Substitutions in a nanobody against a PEP-CTERM protein

The target is a PEP-CTERM sorting domain-containing protein from a Burkholderiaceae bacterium.

Target sequence: MFKFRSWVQAGVVALCCWGGAASALQVQFTAVDVVDTTPGSDAWRYDYVASGAFAEFQGFTLIYDRAAYAGLSLTAPPAASAFDPTLAQPDMGLGVDGLLSLTAQRSIGAGESFAFSVGFVHLGVGKPGSQPFELFADDFSITGGGITSAVPEPATTALMLVGLMALGLRARRH

Starting nanobody, numbered sequentially rather than by an antibody scheme: QVQLVESGGGLVQPGRSLRLSCAASGYMSSLYIMAWYRQAPGKQRELVASILGETKTRYADSVKGRFTISRDNGKNTVYLQMNSLKPEDTAVYYCNVVRDDYWGQGTQVTVSS

The two are predicted to dock like this:
């Protein structure tokens, strides 16, 4: 009789905590042009900061379009106690994209952030942009996905844009 | 179009081995997660093994230590090495591209004394 009341109370607490496990993965990156590394090669690095909840053996995969990326390297791996990485190269001949998968080695909390870096040669035009990602369960089934976000520019850029708009308004008055 | 062709099935005695192959052809955007499933008569299809990239593998408990999933680096091919086969492994085995939900026609494996 007391066991049933304890289980009902524990069940209610578990339901409240379950809502927290629905947090979306957020992956932010900074694209860094790698100076003086390889002449004639457009070498770059993504520096990632990410946060999201994972149970042990869940994870996510970043996808690198074979038309825009070559020579992927994990230049700064995440903590080995947290994630086990898998890196595969894009291959135009096989028609496959590159990937970095991070498989959780323990429970990762929703408020926990983690960092890692990927080097590559950029094959596309201009600055390399966002990469899609997919979430996977402990059997590797796909459970969701998203797109990485560039780190927002500092408030200085926003202030400069506001200043340019203000100057433009003055010019029109004059 | 994507096509998946399984091969390597057959009739074998308990304790013997088979190697299944799944060849993928056509245009594909990603093969980074591939899987083997099986379906015995009157049962639901069940996951046997899955592979992420070239090295990360997962197995059903009933096949751990006996089956090995792998893929060929130079080809769009995934393999299932099945050792120490038991009568309960009798099923049609299907290859699957997990991301795009593409399936082959299957290959029959029968383990009978």
């Amino acid at each position: 009789m007391f066991k049933f009341r304890s289980w009902v109370q524990a069940g209610v607490v578990a339901l409240c905590c379950w809502g927290g496990a629905a947090s979306a993965l957020q992956v932010q990156f900074t694209a860094v042009d790698v100076v003086d590394t390889t002449p004639g090669s457009d070498a770059w690095r993504y520096d990632y900061v990410a946060s999201g909840a994972f149970a042990e053996f869940q994870g996510f995969t970043l996808i690198y379009d074979r038309a825009a990326y070559a020579g992927l390297s994990l230049t700064a791996p995440p903590a080995a106690s947290a994630f086990d990485p898998t890196l595969a190269q894009p291959d135009m001949g096989l028609g496959v994209d590159g990937l970095l998968s991070l498989t959780a080695q323990r429970s990762i909390g929703a408020g926990e952030s983690f960092a890692f870096s990927v080097g590559f040669v950029h094959l596309g035009v201009g600055k390399p942009g966002s990469q899609p990602f997919e979430l996977f369960a402990d059997d590797f089934s796909i459970t969701g996905g998203g797109i990485t976000s560039a780190v927002p520019e500092p408030a200085t850029t926003a202030l400069m844009l506001v200043g340019l708009m203000a100057l433009g308004l003055r010019a029109r008055r004059h | 179009q994507v096509q998946l062709v399984e091969s390597g099935g057959g009739l074998v005695q308990p304790g013997r081995s088979l190697r299944l192959s799944c060849a993928a052809s056509g245009y594909m955007s990603s093969l980074y997660i591939m899987a083997w499933y099986r379906q015995a008569p009157g049962k639901q299809r069940e996951l046997v093994a899955s592979i992420l990239g070239e090295t990360k593998t997962r197995y059903a408990d009933s096949v751990k230590g006996r089956f090995t999933i792998s893929r060929d680096n130079g080809k769009n091919t995934v393999y299932l090495q099945m050792n120490s086969l038991k009568p309960e492994d009798t099923a049609v085995y299907y290859c699957n591209v997990v991301r795009d939900d593409y399936w082959g026609q299957g290959t029959q494996v029968t383990v009978s004394s």

All structures and binding effects described here are computed, and none has been measured.

1. Binder K56, in CDR2, forms a salt bridge with target D84 and rests against F140. Is K to Q at position 56 beneficial, detrimental or neutral? Result: Neutral, by prediction, so the starting design remains the parent. Glutamine keeps the F140 contact and hydrogen bonds to target T86 and T103, which may offset the lost salt bridge.

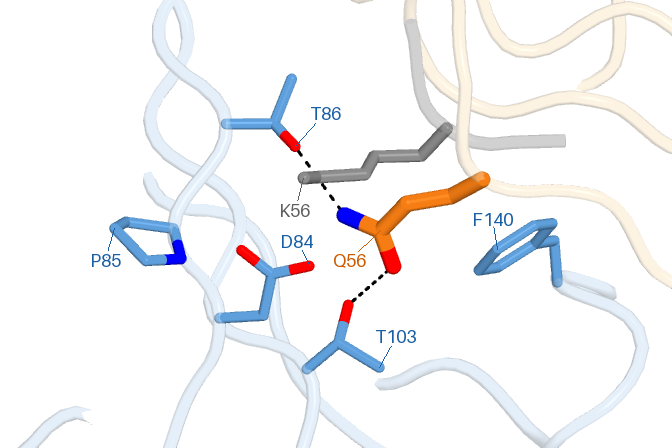
K to Q at position 56, with the old side chain gray, the new one orange and target residues, including D84, T86, T103 and F140, blue. The close-ups each come from a single predicted structure, whose polar contacts are dashed; the text counts only contacts that most of the models share.

2. Binder G53, in CDR2, has no stable target contact. Would G to M at position 53 outperform the parent? Result: Yes, by a large predicted margin, and this becomes the parent. Methionine reaches target T86 and L99, probably covering strand surface that glycine leaves bare. Binder S29 also meets target D97, while binder L52 loses target T86.

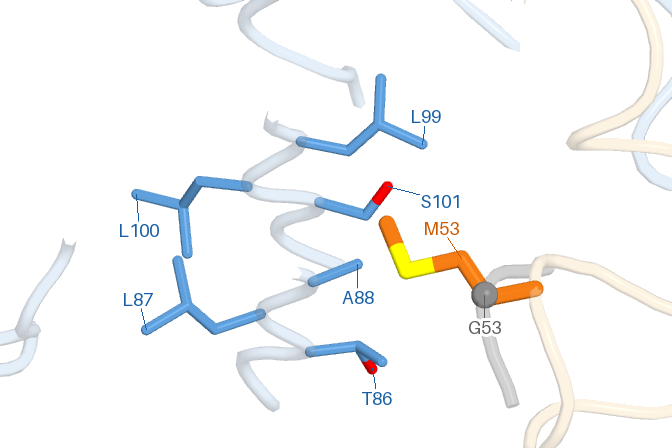
G to M at position 53, beside target T86, L99 and S101.

3. Binder R58, in CDR2, touches target F57 and loop residues D138, D139 and F140, hydrogen bonding to the D138 backbone. Would R to L at position 58 mature affinity? Result: No, predicted affinity erodes. Leucine retains only D139 and F140, and binder S50 loses its hydrogen bond to the target D139 backbone, suggesting a disturbed hold on the loop.

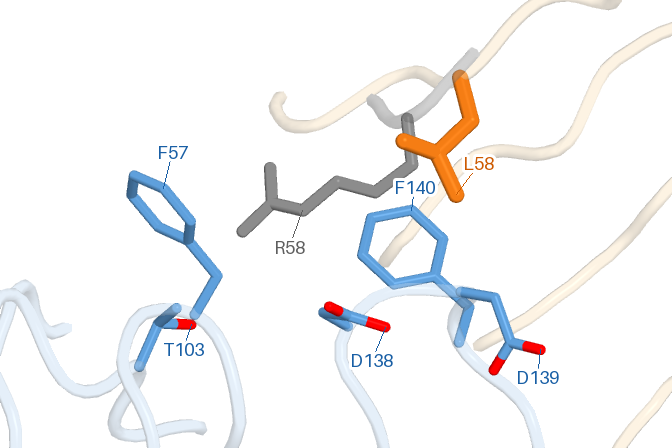
R to L at position 58, beside target F57, D138, D139 and F140.

4. Binder K56 pairs with target D84 and touches F140. If only improvements count, does K to R at position 56 qualify? Result: It does not; modelled binding goes down. Arginine keeps both interactions, so the contacts leave the decline unexplained.

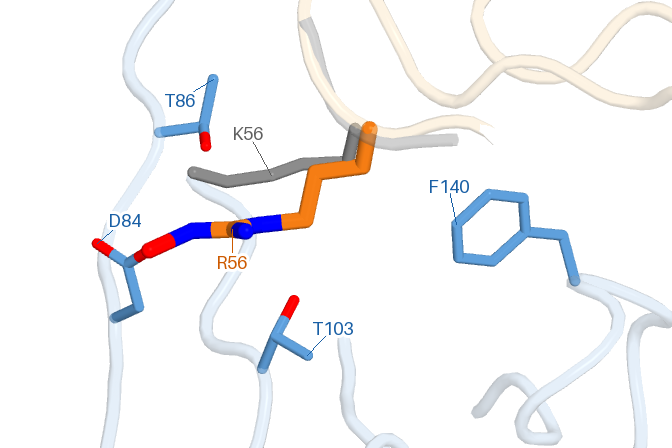
K to R at position 56, near target D84 and F140.

5. Binder L52, in CDR2, lies against target S101, F136 and F140, while binder R58 meets target F57 and D138 to F140. Could L to F at position 52, with R to Y at position 58, boost binding? Result: No, predicted binding falls sharply. Phenylalanine keeps leucine's partners, tyrosine loses F57 and D138, and binder S50 parts from target F140. The rings may crowd the site, but neither substitution can be blamed alone.

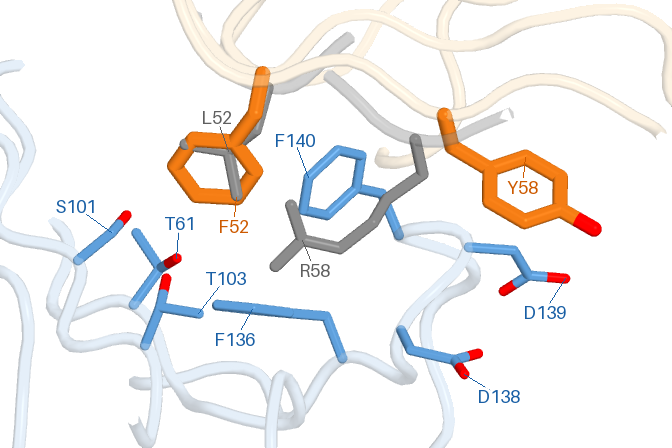
L to F at position 52 and R to Y at position 58, around target F136, D139 and F140.

6. Binder Y32, in CDR1, contacts target T61 and L99 and hydrogen bonds to E134. Is Y to V at position 32 predicted to give the better binder? Result: No, it is predicted to be far worse, and no reliable bound arrangement emerges. Valine lacks the hydroxyl and probably the reach to span those residues.

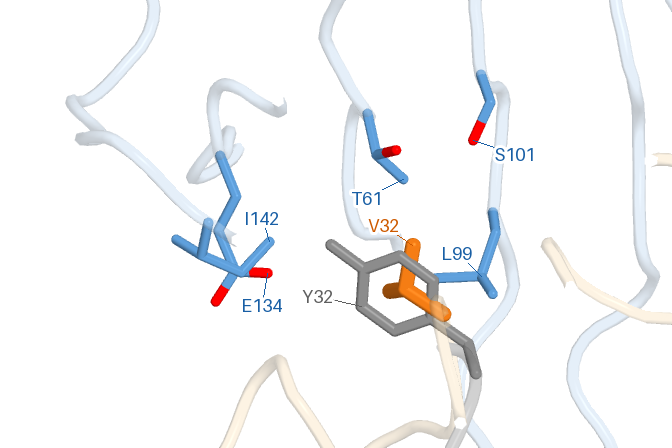
Y to V at position 32, near target T61, L99 and E134.

7. Binder R99, in CDR3, forms a salt bridge with target E134. Is R to H at position 99 beneficial, detrimental or neutral? Result: Detrimental, by prediction. Histidine only grazes E134, probably being too short and too seldom charged to replace arginine.

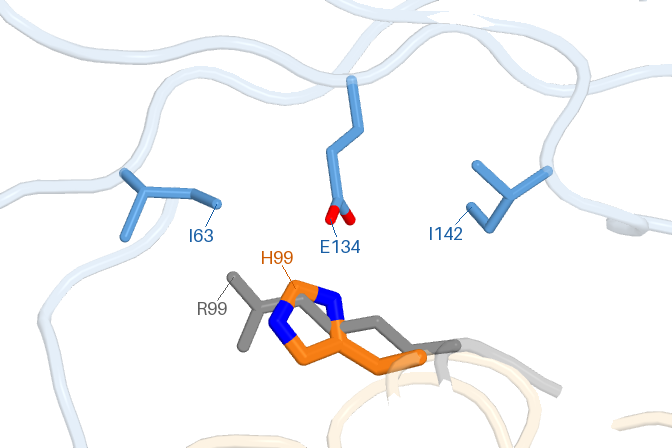
R to H at position 99, near target I63, E134 and I142.

8. Binder M53 rests on target T86 and L99. Would M to Y at position 53 outperform the parent? Result: No, it is expected to underperform. Tyrosine keeps both partners and adds target A88, and binder Y27 reaches target R66. Despite the added contacts, a rigid ring may fit less well than a flexible chain.

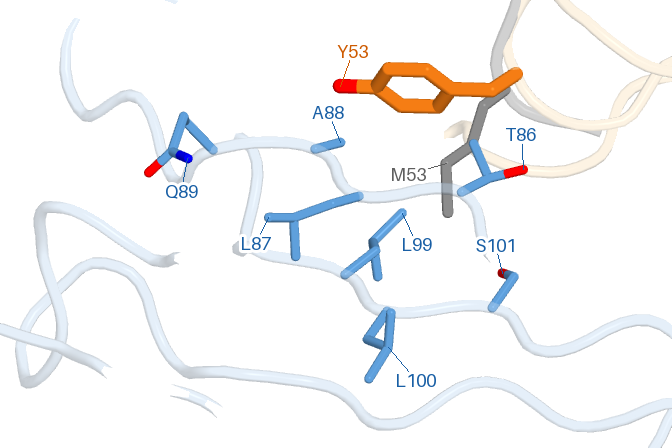
M to Y at position 53, beside target T86, A88 and L99.

9. Binder S30, in CDR1, makes no lasting contact, and V98, in CDR3, touches target S141. Would S to T at position 30, with V to P at position 98, mature affinity? Result: Yes, predicted affinity rises, and both enter the parent. Threonine meets target V96 and hydrogen bonds to the D97 backbone as binder S29 lets go of D97. Proline lies against target I142. A better anchored CDR1 or a stiffer CDR3 could be responsible; this round cannot separate them.

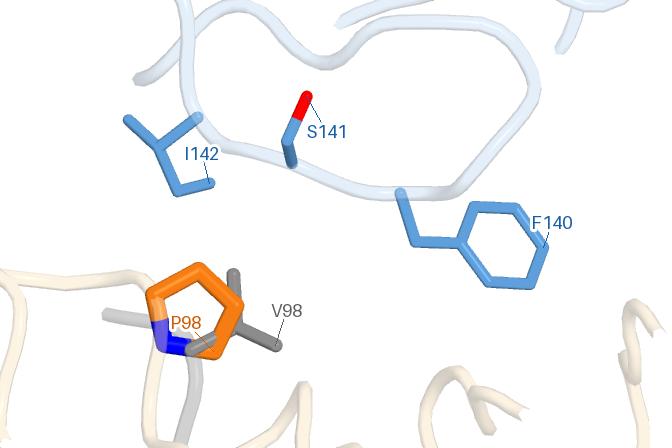
V to P at position 98, beside target F140, S141 and I142.

10. Binder I33 touches target F140, and binder P98 touches target I142. Does I to V at position 33, with P to K at position 98, qualify as an improvement? Result: It does not; computed binding drops. Valine still meets F140, and lysine forms a salt bridge with target D139 and a hydrogen bond with S141. Binder T30, S50 and L52 all lose some packing, which may outweigh those gains, though each substitution's share is unknown.

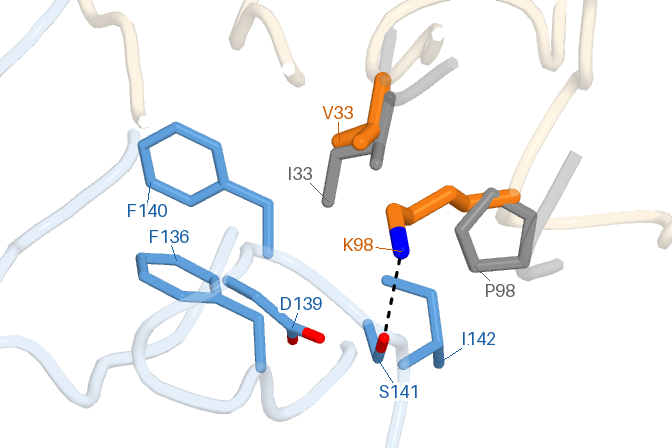
I to V at position 33 and P to K at position 98, near target D139 to I142.

11. Binder R58 lies along target D138 to F140 and bonds to the D138 backbone. Could R to L at position 58 boost binding in the current parent? Result: No, it is again predicted to reduce binding. Leucine loses D138, and the bond from binder S50 to target D139 disappears once more, a plausible shared cause.

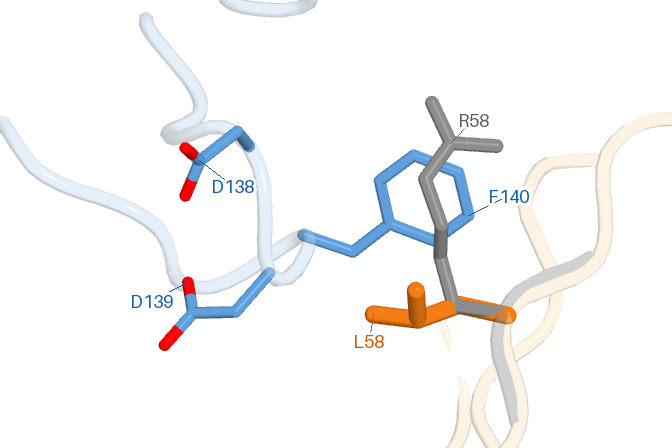
R to L at position 58, near target D138 to F140, with the parent laid onto the variant's pose.

12. Binder Y32 hydrogen bonds to target T61 and E134 and touches L99. Does Y to I at position 32 give the better binder? Result: No, the prediction is far worse, with no dependable placement on the target. Hydrophobic character alone apparently cannot replace the ring and its hydroxyl.

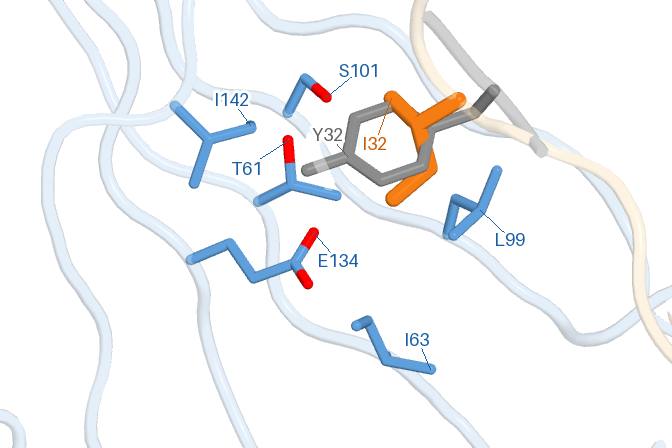
Y to I at position 32, laid onto the parent's pose near target T61, L99 and E134.

13. Binder L31, in CDR1, has no persistent target contact. Is L to I at position 31 beneficial, detrimental or neutral? Result: Beneficial, by prediction, and it joins the parent. Isoleucine makes no lasting contact either, but neighbouring T30 gains packing and a further hydrogen bond with target D97. Branching nearer the backbone may help shape CDR1.

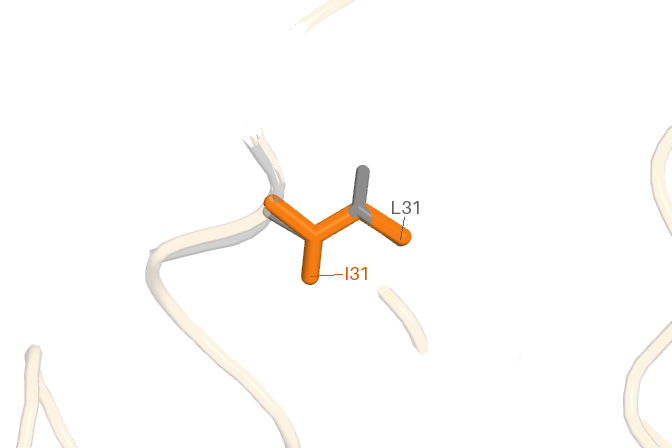
L to I at position 31, with no target residue close enough to draw.

14. Binder M53 now touches target T86, L99 and S101. Would M to L at position 53 outperform the parent? Result: No, the two are predicted to tie, and methionine stays. Leucine keeps T86 and L99 and trades S101 for A88, so either nonaromatic hydrophobic chain seems to suit the patch.

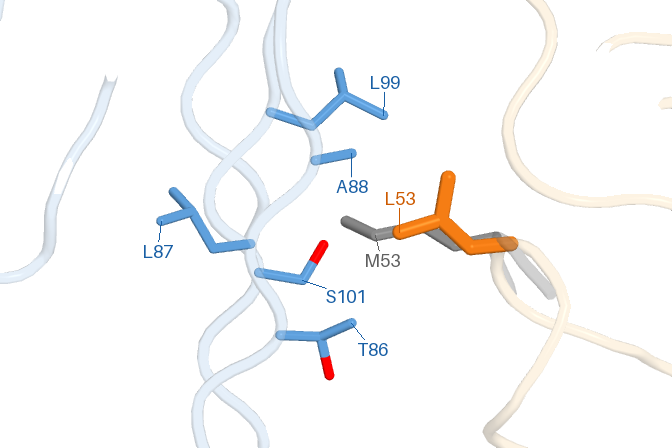
M to L at position 53, beside target T86, A88, L99 and S101.

15. Binder Y32 spans target T61, L99 and E134. Would Y to R at position 32 mature affinity? Result: No, predicted affinity erodes severely, and the binding geometry is uncertain. A positive charge that could pair with E134 seems no replacement for tyrosine's flat ring.

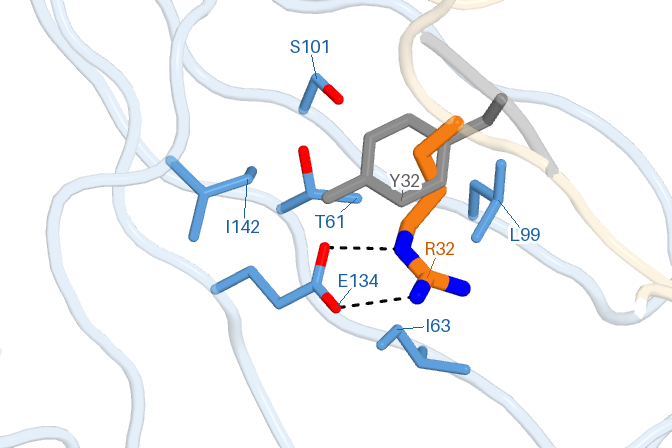
Y to R at position 32, near target T61, L99 and E134.

16. Binder S50, in CDR2, hydrogen bonds to the target D139 backbone and touches F140. Does S to V at position 50 qualify as an improvement? Result: It does not; modelled binding falls steeply. Valine keeps F140 but has no hydroxyl for the bond, and its bulk may explain why binder L52 loses target F136.

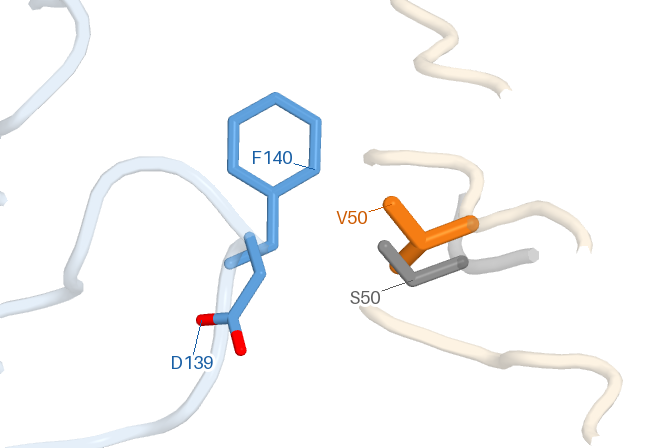
S to V at position 50, beside target D139 and F140.

17. Binder R58 still contacts target D138 to F140 and bonds to the D138 backbone. Could R to T at position 58 boost binding? Result: No, predicted binding stays about level, and arginine is kept. Threonine loses D138, as leucine does, yet binder S50 retains its bond to target D139. That bond may therefore matter more than arginine's own.

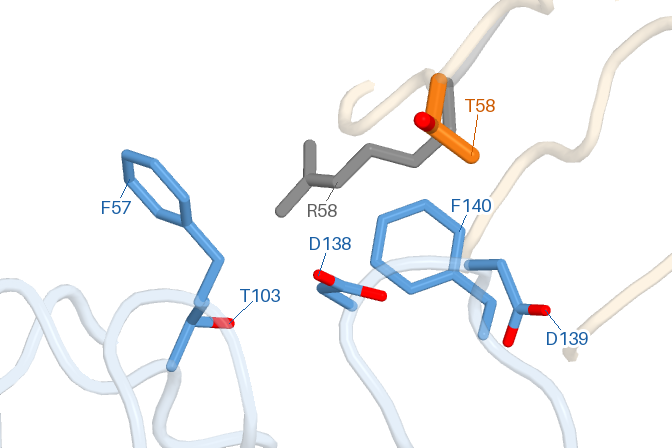
R to T at position 58, near target D138, D139 and F140.

18. Binder L52 nestles among target T86, S101, F136 and F140. Does L to G at position 52 give the better binder? Result: No, it is predicted to be far worse, and no trustworthy complex emerges. Removing the side chain probably leaves a gap against the target's aromatic rings.

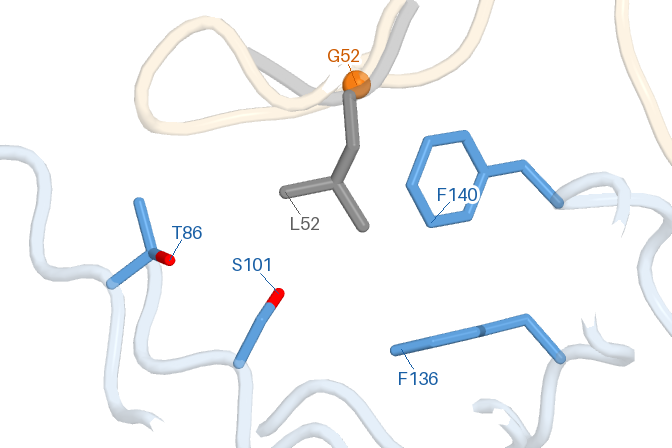
L to G at position 52, laid onto the parent's pose among target T86, S101, F136 and F140.

The best design is the parent from round 13, carrying S to T at position 30, L to I at 31, G to M at 53 and V to P at 98. It is predicted to bind far better than the start, with a confidently modelled interface.

Final sequence: QVQLVESGGGLVQPGRSLRLSCAASGYMSTIYIMAWYRQAPGKQRELVASILMETKTRYADSVKGRFTISRDNGKNTVYLQMNSLKPEDTAVYYCNVPRDDYWGQGTQVTVSS

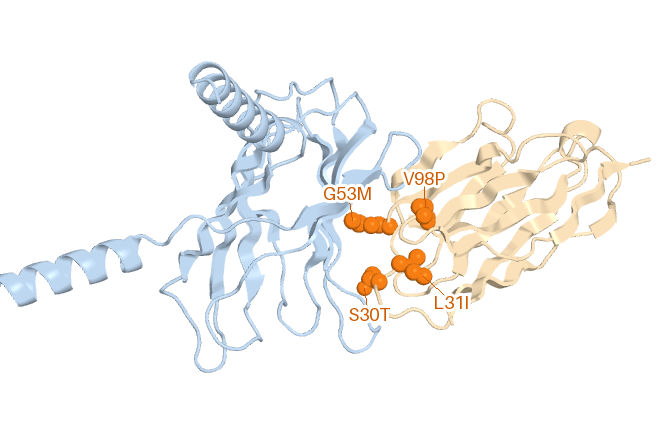
The final complex, with the target pale blue, the binder pale orange and the side chains that differ from the start as orange spheres.

The predictions favor a binder that covers the target's strands with hydrophobic side chains and holds the adjoining loops with hydrogen bonds. The interface leans most on tyrosine at binder position 32, against target T61, L99 and E134; leucine at 52, against target F136 and F140; and serine at 50, bonded to the target D139 backbone. Methionine or leucine at 53 suits target T86 and L99, and arginine at 99 suits target E134. Threonine at 30 and proline at 98 are favored as a pair, with isoleucine at 31 apparently helping indirectly. Position 56 accepts lysine or glutamine, and 58 accepts arginine or threonine.

On the binder, the predictions argue against valine, isoleucine or arginine at 32, valine at 50, glycine at 52 or 53, tyrosine at 53, arginine at 56, leucine at 58 and histidine at 99. They also disfavor combining phenylalanine at 52 with tyrosine at 58, or valine at 33 with lysine at 98.